Mutating a nanobody against a helix-turn-helix protein from Oscillospiraceae

The site on this Oscillospiraceae helix-turn-helix protein posed a problem of grip. Its short helices and loops offered mostly small side chains: serines and a threonine, a few valines and a bare glycine, with a histidine and a methionine among the larger features. A binder had to collect scattered nonpolar contacts while satisfying the polar groups between them. All structures and binding effects described here, however plausible, were computed and not measured.

Target: MVKILLKKVRWEKNWTVTKVSVMSGVSHSMISDIENEKAVPTINVLCAIARGLQVPVTDLFIDTNGIQGSTKTNVDQI

Starting nanobody: QVQLQESGGGLVQAGGSLRLSCAASGSSISNKDAGWYRQAPGKQREFVAISWNGKTAYAGSVKGRFTISRDNAKNTVYLQMNSLEPEDTAVYYCNVREGDKSYWGQGTQVTVSA

The predicted pose of the binder on its target:
């Protein structure tokens, strides 16, 4: 449903996990667990990571059900 | 909660050495990220060194000159600073991280004279 794009954005910037950790204040283990899909970040964690990466937090996730966002998936008549 | 107190700062001539200490209290730091940052006058705080899970990483400007280490029995993290240059002059801050929680000391001044 929601896909975390942290690894993709980090690789596009050519940053190490350590640099993300340093810049965001989030522990190295938490960033690694998020990237390996072993943990789902809270909103606070994702926002901290976004500030560290200097990107909008919306770059770090996509809601596959939220494309065209204001509308619904198959229940677009409700 | 983790409380941090830095010590070991001071005035040193270029080429000299200092060892900074950061004593932690409130809980053990052995399983947490621990590191050092510095802030020179008029500049943003910058990363110096970090230690986690038996590993270390350094800013490029200090690599080969600075060494981070820990003493888990004393709940303390150290920064050995060798071959100091005037550009290393800053307030040095200890930082500990657990998840998204970040704890900071109050800082210790390091001044390197030419």
């Amino acid at each position: 449903m929601v896909k975390i794009l942290l690894k993709k954005v980090r690789w596009e910037k050519n940053w190490t996990v350590t640099k993300v950790s340093v810049m965001s204040g989030v522990s190295h283990s938490m960033i690694s667990d998020i990237e390996n899909e072993k943990a789902v970040p809270t909103i606070n964690v994702l926002c901290a990571i976004a500030r560290g990466l200097q990107v909008p937090v919306t770059d770090l996730f996509i809601d596959t059900n939220g494309i065209q966002g204001s509308t619904k998936t198959n229940v677009d008549q409700i | 909660q983790v409380q941090l107190q830095e010590s070991g700062g001071g005035l040193v001539q270029a080429g000299g050495s200092l060892r900074l200490s950061c004593a932690a209290s409130g809980s053990s730091i052995s399983n947490k990220d621990a590191g050092w940052y510095r802030q020179a006058p008029g500049k943003q705080r910058e990363f110096v060194a970090i230690s986690w899970n038996g590993k270390t990483a350094y800013a490029g400007s200090v690599k080969g000159r600075f060494t981070i280490s820990r003493d888990n029995a004393k709940n303390t993290v150290y920064l050995q600073m060798n071959s100091l240059e005037p550009e290393d002059t800053a307030v040095y801050y200890c930082n500990v991280r657990e998840g998204d929680k970040s704890y900071w000391g109050q800082g210790t001044q390091v001044t390197v004279s030419a």

Residues were numbered sequentially along each chain, without an antibody numbering scheme. In the starting model, the nanobody's CDR1 and CDR2 met target S27 and H28, and its framework residues Y37 and F47 rested on target V22. CDR3 ran past target S21, G25 and S27 toward V45. Each step mutated the template, the best design up to that point, and was compared with it.

Step 1. D100E lengthened an acidic CDR3 residue that lay against target V45. The variant's engagement with the target likely remained steady. Glutamate touched the same valine, so the extra methylene apparently added little. The template was unchanged.

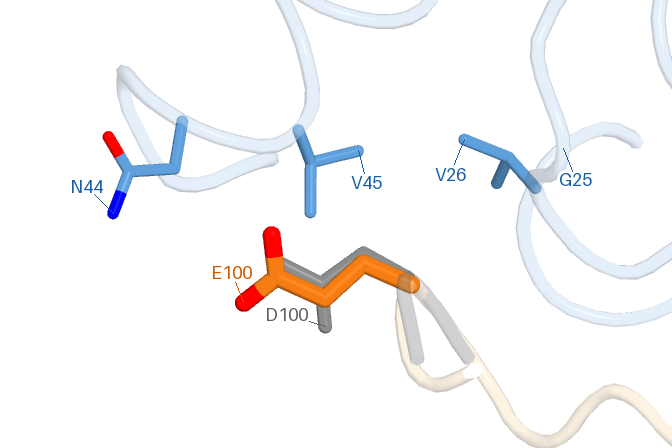
D100E beside target G25, V26, N44 and V45, with the old side chain gray, the new one orange and target residues blue. In every panel, a dashed line is a polar contact in that particular model; a bond that most other predictions lack is treated as absent in the text.

Step 2. D100E/S102Q paired that mutation with another in CDR3, where S102 only grazed target G25. The change increased the binder's predicted affinity. E100 stayed on target V45, while Q102 now packed against G25. Since D100E alone had been neutral, the gain probably came from glutamine reaching the backbone that a glycine leaves exposed. Both mutations entered the template.

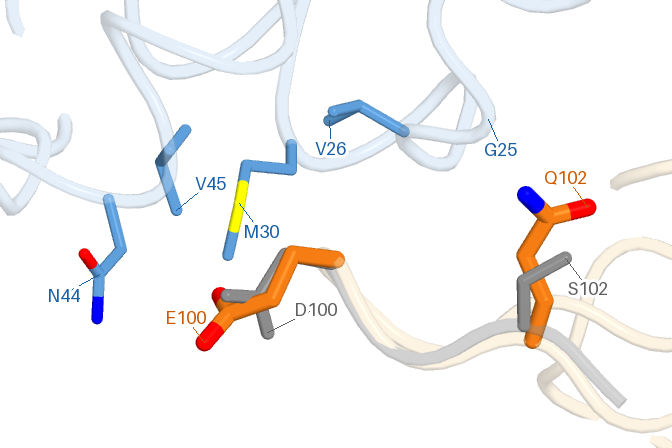
D100E/S102Q with target G25, V26, M30, N44 and V45.

Step 3. D33Y/Q102S altered CDR1 and CDR3. Binder D33 had nestled against target S27 and H28, hydrogen-bonding to the histidine's backbone and side chain, and Q102 had covered target G25. With this pair, engagement was predicted to be severely impaired. No reliable complex emerged. Serine at 102 had been compatible with binding earlier, which pointed to the tyrosine, a bulky ring unlikely to reproduce the carboxylate's bonds. The pair was dropped.

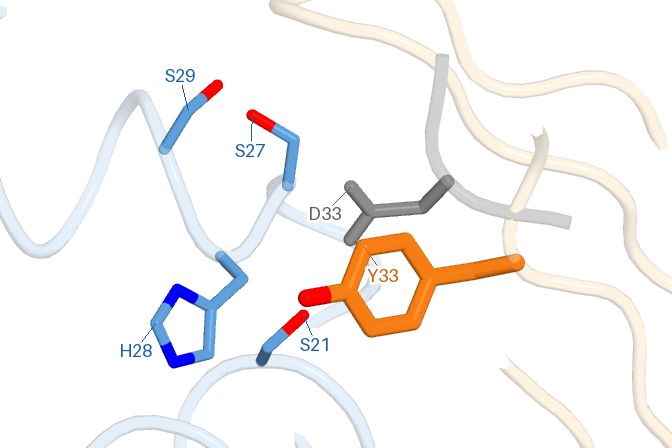
D33Y beside target S21, S27, H28 and S29.

Step 4. D33L/W52P replaced both the aspartate bonded to target H28 and the CDR2 tryptophan lying against it. Binding afterward was, tentatively, far weaker, and the nanobody could not be placed with confidence. Leucine's side chain cannot hydrogen-bond, while proline removes the aromatic surface and constrains the loop. Either could have been responsible, and neither was kept.

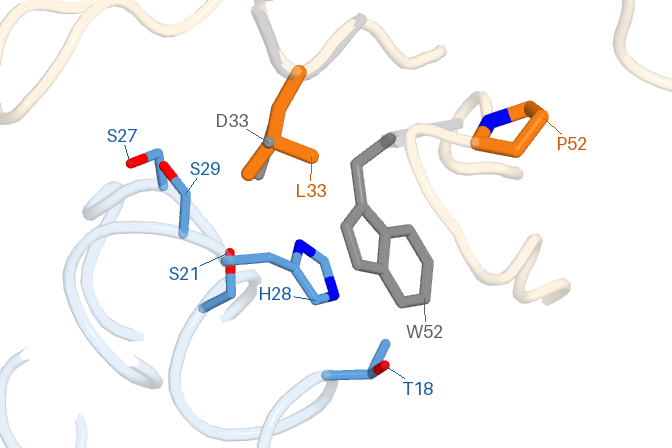
D33L/W52P laid onto the template's pose, with target T18, S21, H28 and S29.

Step 5. A57L enlarged a CDR2 alanine that just brushed target T18. The variant's engagement likely faded sharply. It had no dependable binding mode, a result that so faint an original contact did not explain, although a branched side chain may have lacked room. The template retained alanine.

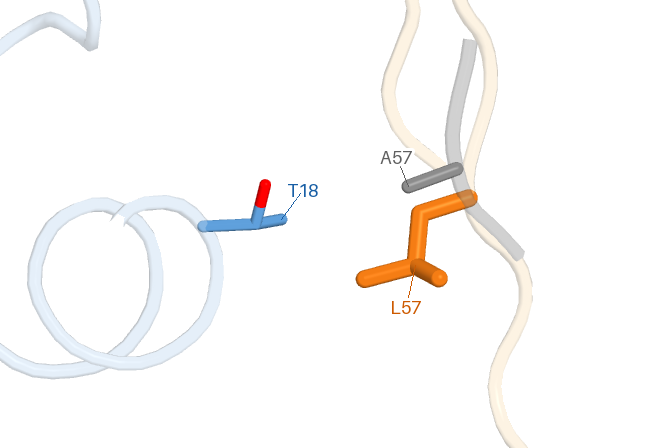
A57L next to target T18.

Step 6. R97Q/E100R shifted the charges in CDR3. R97 had hydrogen-bonded to the backbone of target S21 and lain along G25 and S27, and E100 had rested on V45. Together the mutations lowered the modelled affinity. Q97 kept only the S27 contact, and Q102 came off target G25. R100 touched target V45 and A48 but brought its positive charge near target R51. Binder D33 gained bonds to target S29 and binder F47 reached T18, evidently without compensating. Repulsion and lost packing were both plausible causes, and the pair was set aside.

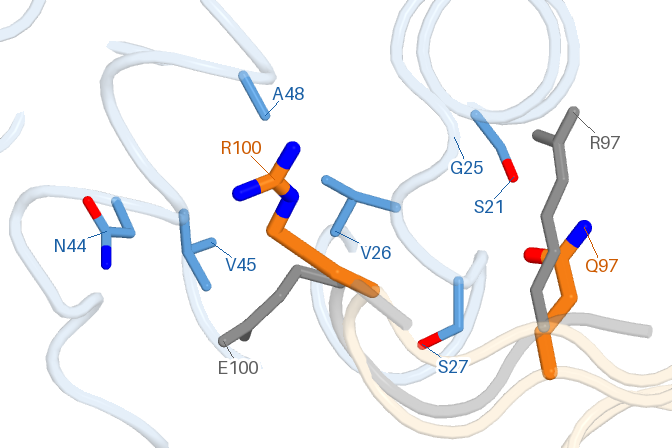
R97Q/E100R with target S21, G25, S27, V45 and A48.

Step 7. E98T changed a CDR3 residue that made only glancing contact with target S27. Engagement was predicted to be preserved. Threonine touched that serine just as lightly, suggesting that this side chain and its charge contributed little. E98 stayed in the template.

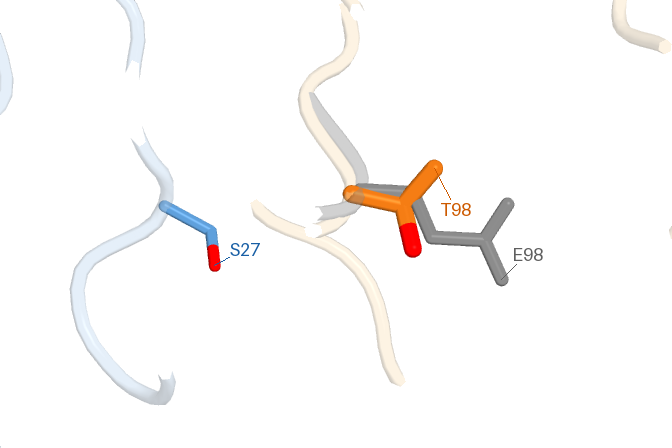
E98T near target S27.

Step 8. R97F put an aromatic ring in place of the arginine that reached target S21, G25 and S27. Computed binding was greatly reduced, with no convincing arrangement of the two proteins. A broad, rigid ring probably fitted poorly against this stretch of backbone and small polar groups. The mutation was discarded.

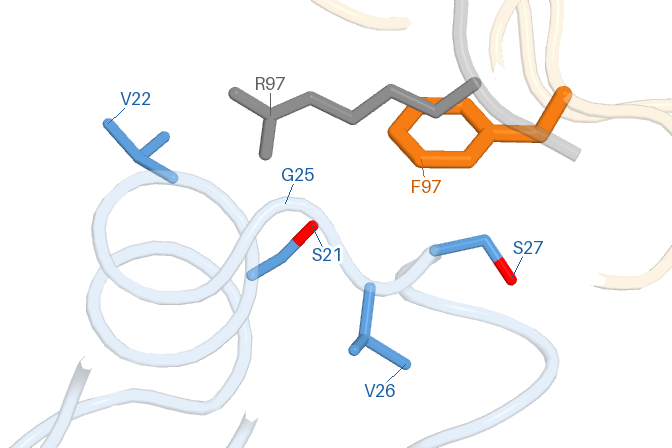
R97F among target S21, V22, G25, V26 and S27.

Step 9. E100G removed the side chain that leaned on target V45. The variant's engagement likely weakened. Glycine merely skimmed target G25, V26 and V45. Aspartate and glutamate had performed alike here, so the loss may have reflected missing packing, a missing negative charge or a looser loop. The template kept E100.

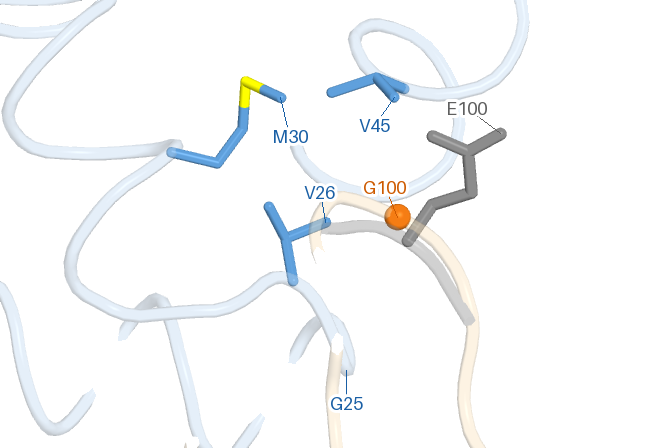
E100G with target G25, V26, M30 and V45.

Step 10. D33N/E100V neutralized the binder acids that contacted target S27 and H28, and target V45, respectively. The change cut predicted affinity drastically and left the docking uncertain. Asparagine nearly matches aspartate in shape but trades a charged oxygen for a hydrogen-bond donor, which may have spoiled the fit to H28. Valine's share of the loss could not be separated, and neither mutation was carried forward.

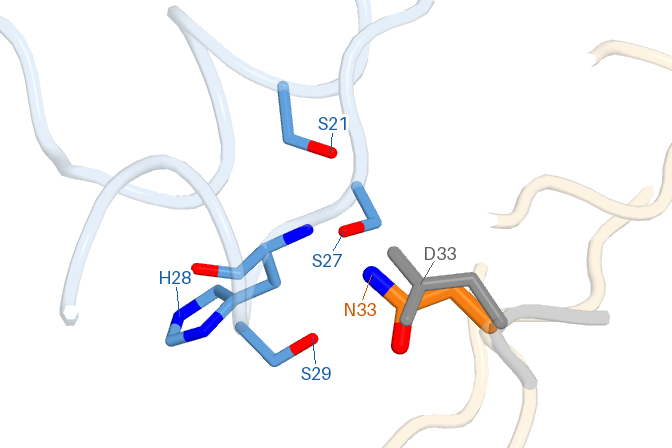
D33N alongside target S21, S27, H28 and S29.

Step 11. D33R reversed the charge of the CDR1 residue bonded to target H28. Engagement was expected to be badly impaired, and no trustworthy pose was found. This single mutation showed the sensitivity of position 33 directly. Together with the tyrosine, leucine and asparagine variants, it suggested a need for a short, negatively charged hydrogen-bond acceptor. The aspartate remained.

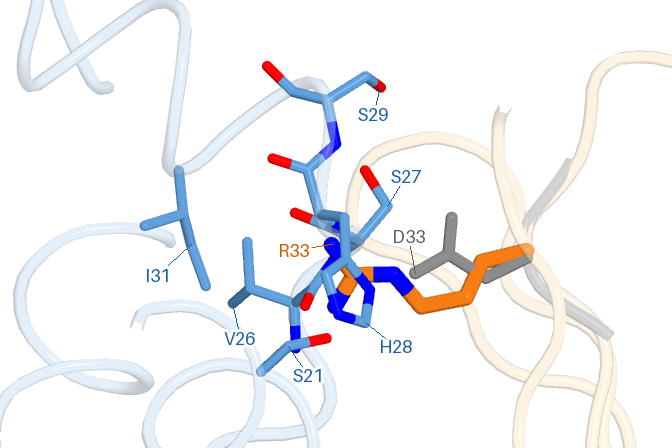
D33R laid onto the template's pose, with target S21, S27, H28 and S29.

Step 12. G99R added a side chain to a CDR3 glycine that had held target S27 through backbone hydrogen bonds. Binding was, tentatively, improved. R99 kept those bonds, packed against target M30, hydrogen-bonded to the backbone and side chain of target S29, and formed a salt bridge with the target's own D33. Arginine seemed well suited because its aliphatic stem could cover the methionine while its charged tip reached the polar groups. The variant became the template.

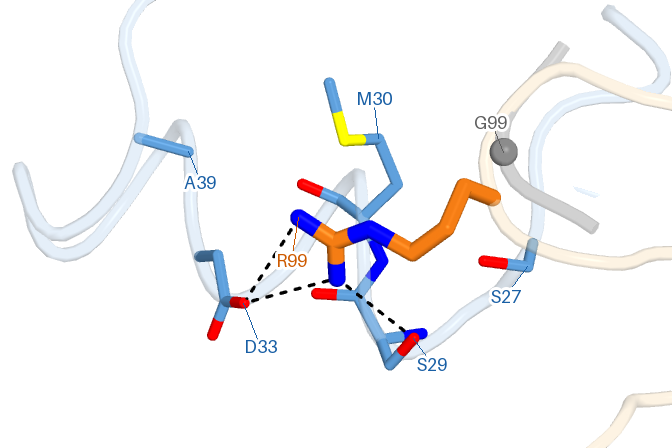
G99R with target S27, S29, M30, D33 and A39.

Step 13. A57N placed a polar amide where alanine had lightly touched target T18. The variant's engagement likely declined. N57 packed more fully on the threonine, but binder R99 lost its bond to the target S29 backbone. Since leucine had also fared badly, extra bulk here may have nudged the nanobody out of position. A57 was retained.

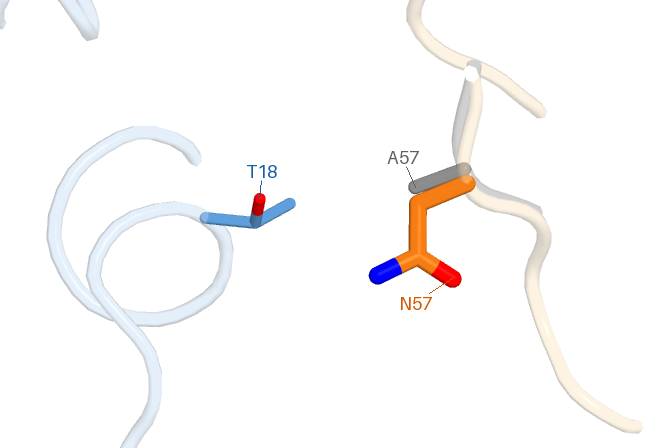
A57N next to target T18.

Step 14. R97S shortened the residue that bonded to the target S21 backbone and lay over G25 and S27. The change left predicted affinity about the same. Serine hardly reached G25 and S27, the S21 bond disappeared, and binder R99 let go of the target S29 backbone. The contacts did not explain this tolerance, but with R99 present, neither arginine's reach nor its charge appeared essential at 97. The template stood.

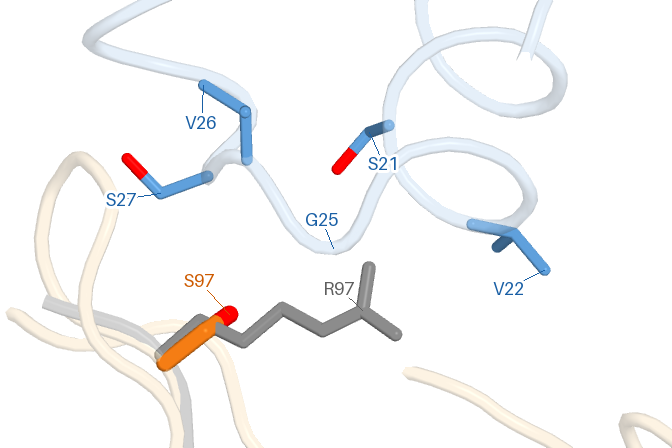
R97S among target S21, V22, G25, V26 and S27.

Step 15. R99P replaced the arginine that engaged target S27, S29, M30 and D33. Engagement was predicted to suffer heavily. Proline kept only the M30 contact, and a new bond from binder Y37 to the target V22 backbone did not make up the difference. Besides lacking arginine's charged tip, proline has no backbone NH and restricts the loop, which probably cost the S27 bonds that even glycine had made. It was not adopted.

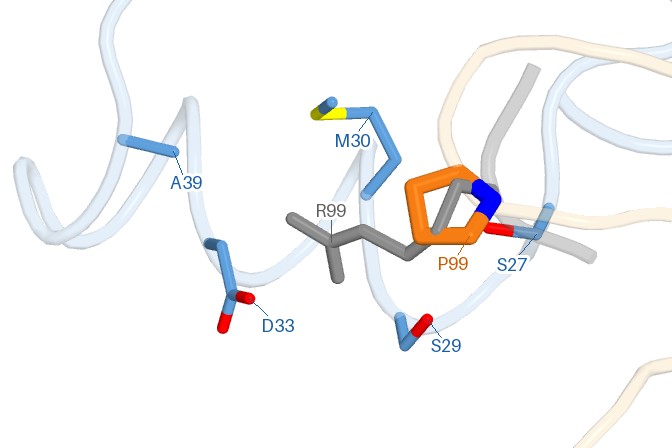
R99P with target S27, S29, M30, D33 and A39.

Step 16. R97K substituted another basic residue for the arginine contacting target S21, G25 and S27. Modelled binding improved. Lysine gave up the S21 bond but still lay along G25 and S27, and binder Y37 regained its packing on target V22. A slimmer, flexible chain may have let the surfaces settle together while keeping contacts that serine could scarcely make. K97 joined the template.

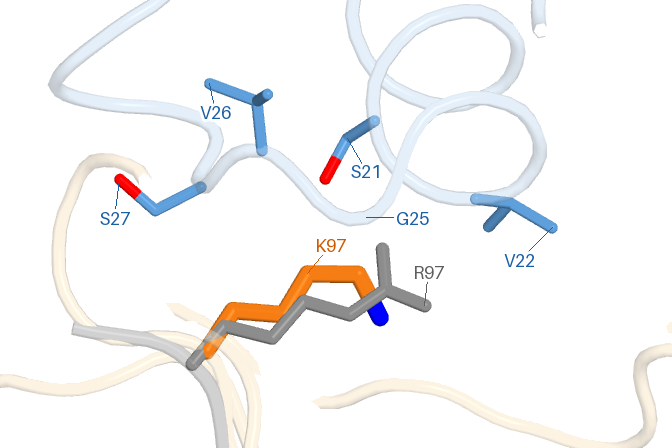
R97K among target S21, V22, G25, V26 and S27.

Step 17. I50V trimmed a CDR2 residue at the fringe of target T18, V22 and H28. The variant's engagement likely held steady. Valine packed on H28, while binder Y37 left target V22 and binder R99 lost its bond to the target S29 backbone. These small shifts may have cancelled, and I50 was kept.

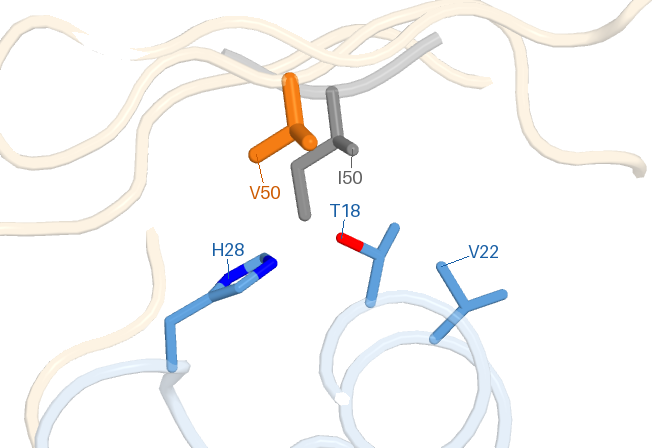
I50V with target T18, V22 and H28.

Step 18. W52Q exchanged the CDR2 tryptophan covering target T18 and H28 for a flexible amide. The change greatly decreased predicted affinity. Glutamine still touched both residues and even hydrogen-bonded to T18. However, binder D33 lost its packing and side-chain bond with H28, and binder R99 lost its bond to the target S29 backbone. The indole had probably braced the histidine against the aspartate. The template kept W52.

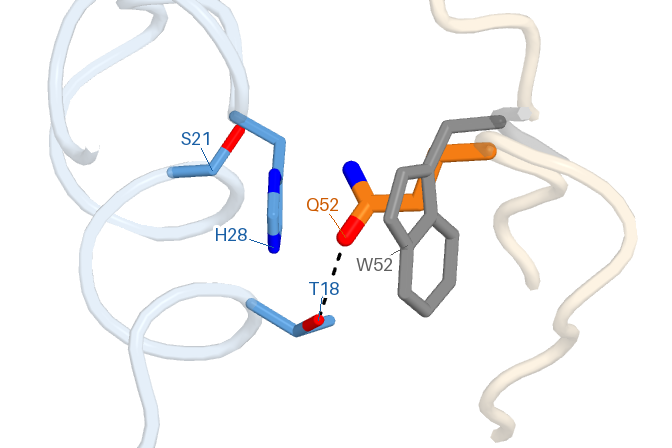
W52Q beside target T18, S21 and H28.

The best design was the template from step 16, carrying R97K/G99R/D100E/S102Q. It was predicted to bind far better than the starting nanobody, with a confidently modelled interface.

Final nanobody: QVQLQESGGGLVQAGGSLRLSCAASGSSISNKDAGWYRQAPGKQREFVAISWNGKTAYAGSVKGRFTISRDNAKNTVYLQMNSLEPEDTAVYYCNVKEREKQYWGQGTQVTVSA

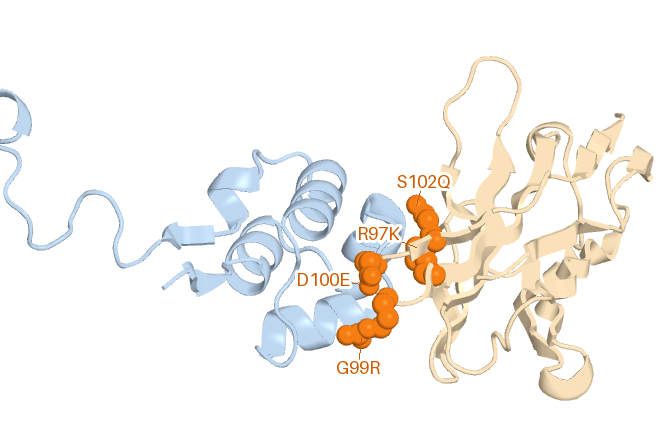
The final complex, with the target pale blue, the binder pale orange and side chains differing from the start as orange spheres.

For this target, the predictions favored a binder anchored on target S27 and H28, with a short carboxylate at binder position 33 and a broad tryptophan ring at 52. Position 99 needed a backbone able to bond to target S27, and did best with an arginine extending to target S29, M30 and D33. Around that core, the models preferred lysine at 97 and glutamine at 102 over target G25, and either acid at 100 against target V45. Binder Y37 and F47 covered target V22 but were never varied, while positions 50 and 98 each tolerated the substitution tried.

The predictions argued against replacing binder D33 or W52, enlarging A57, or introducing phenylalanine at 97, proline at 99 or glycine at 100. Less certainly, they also disfavored a positive charge at 100, near target R51. A new contact was no guarantee of a predicted gain when it came at the expense of the bonds around target S27, H28 and S29.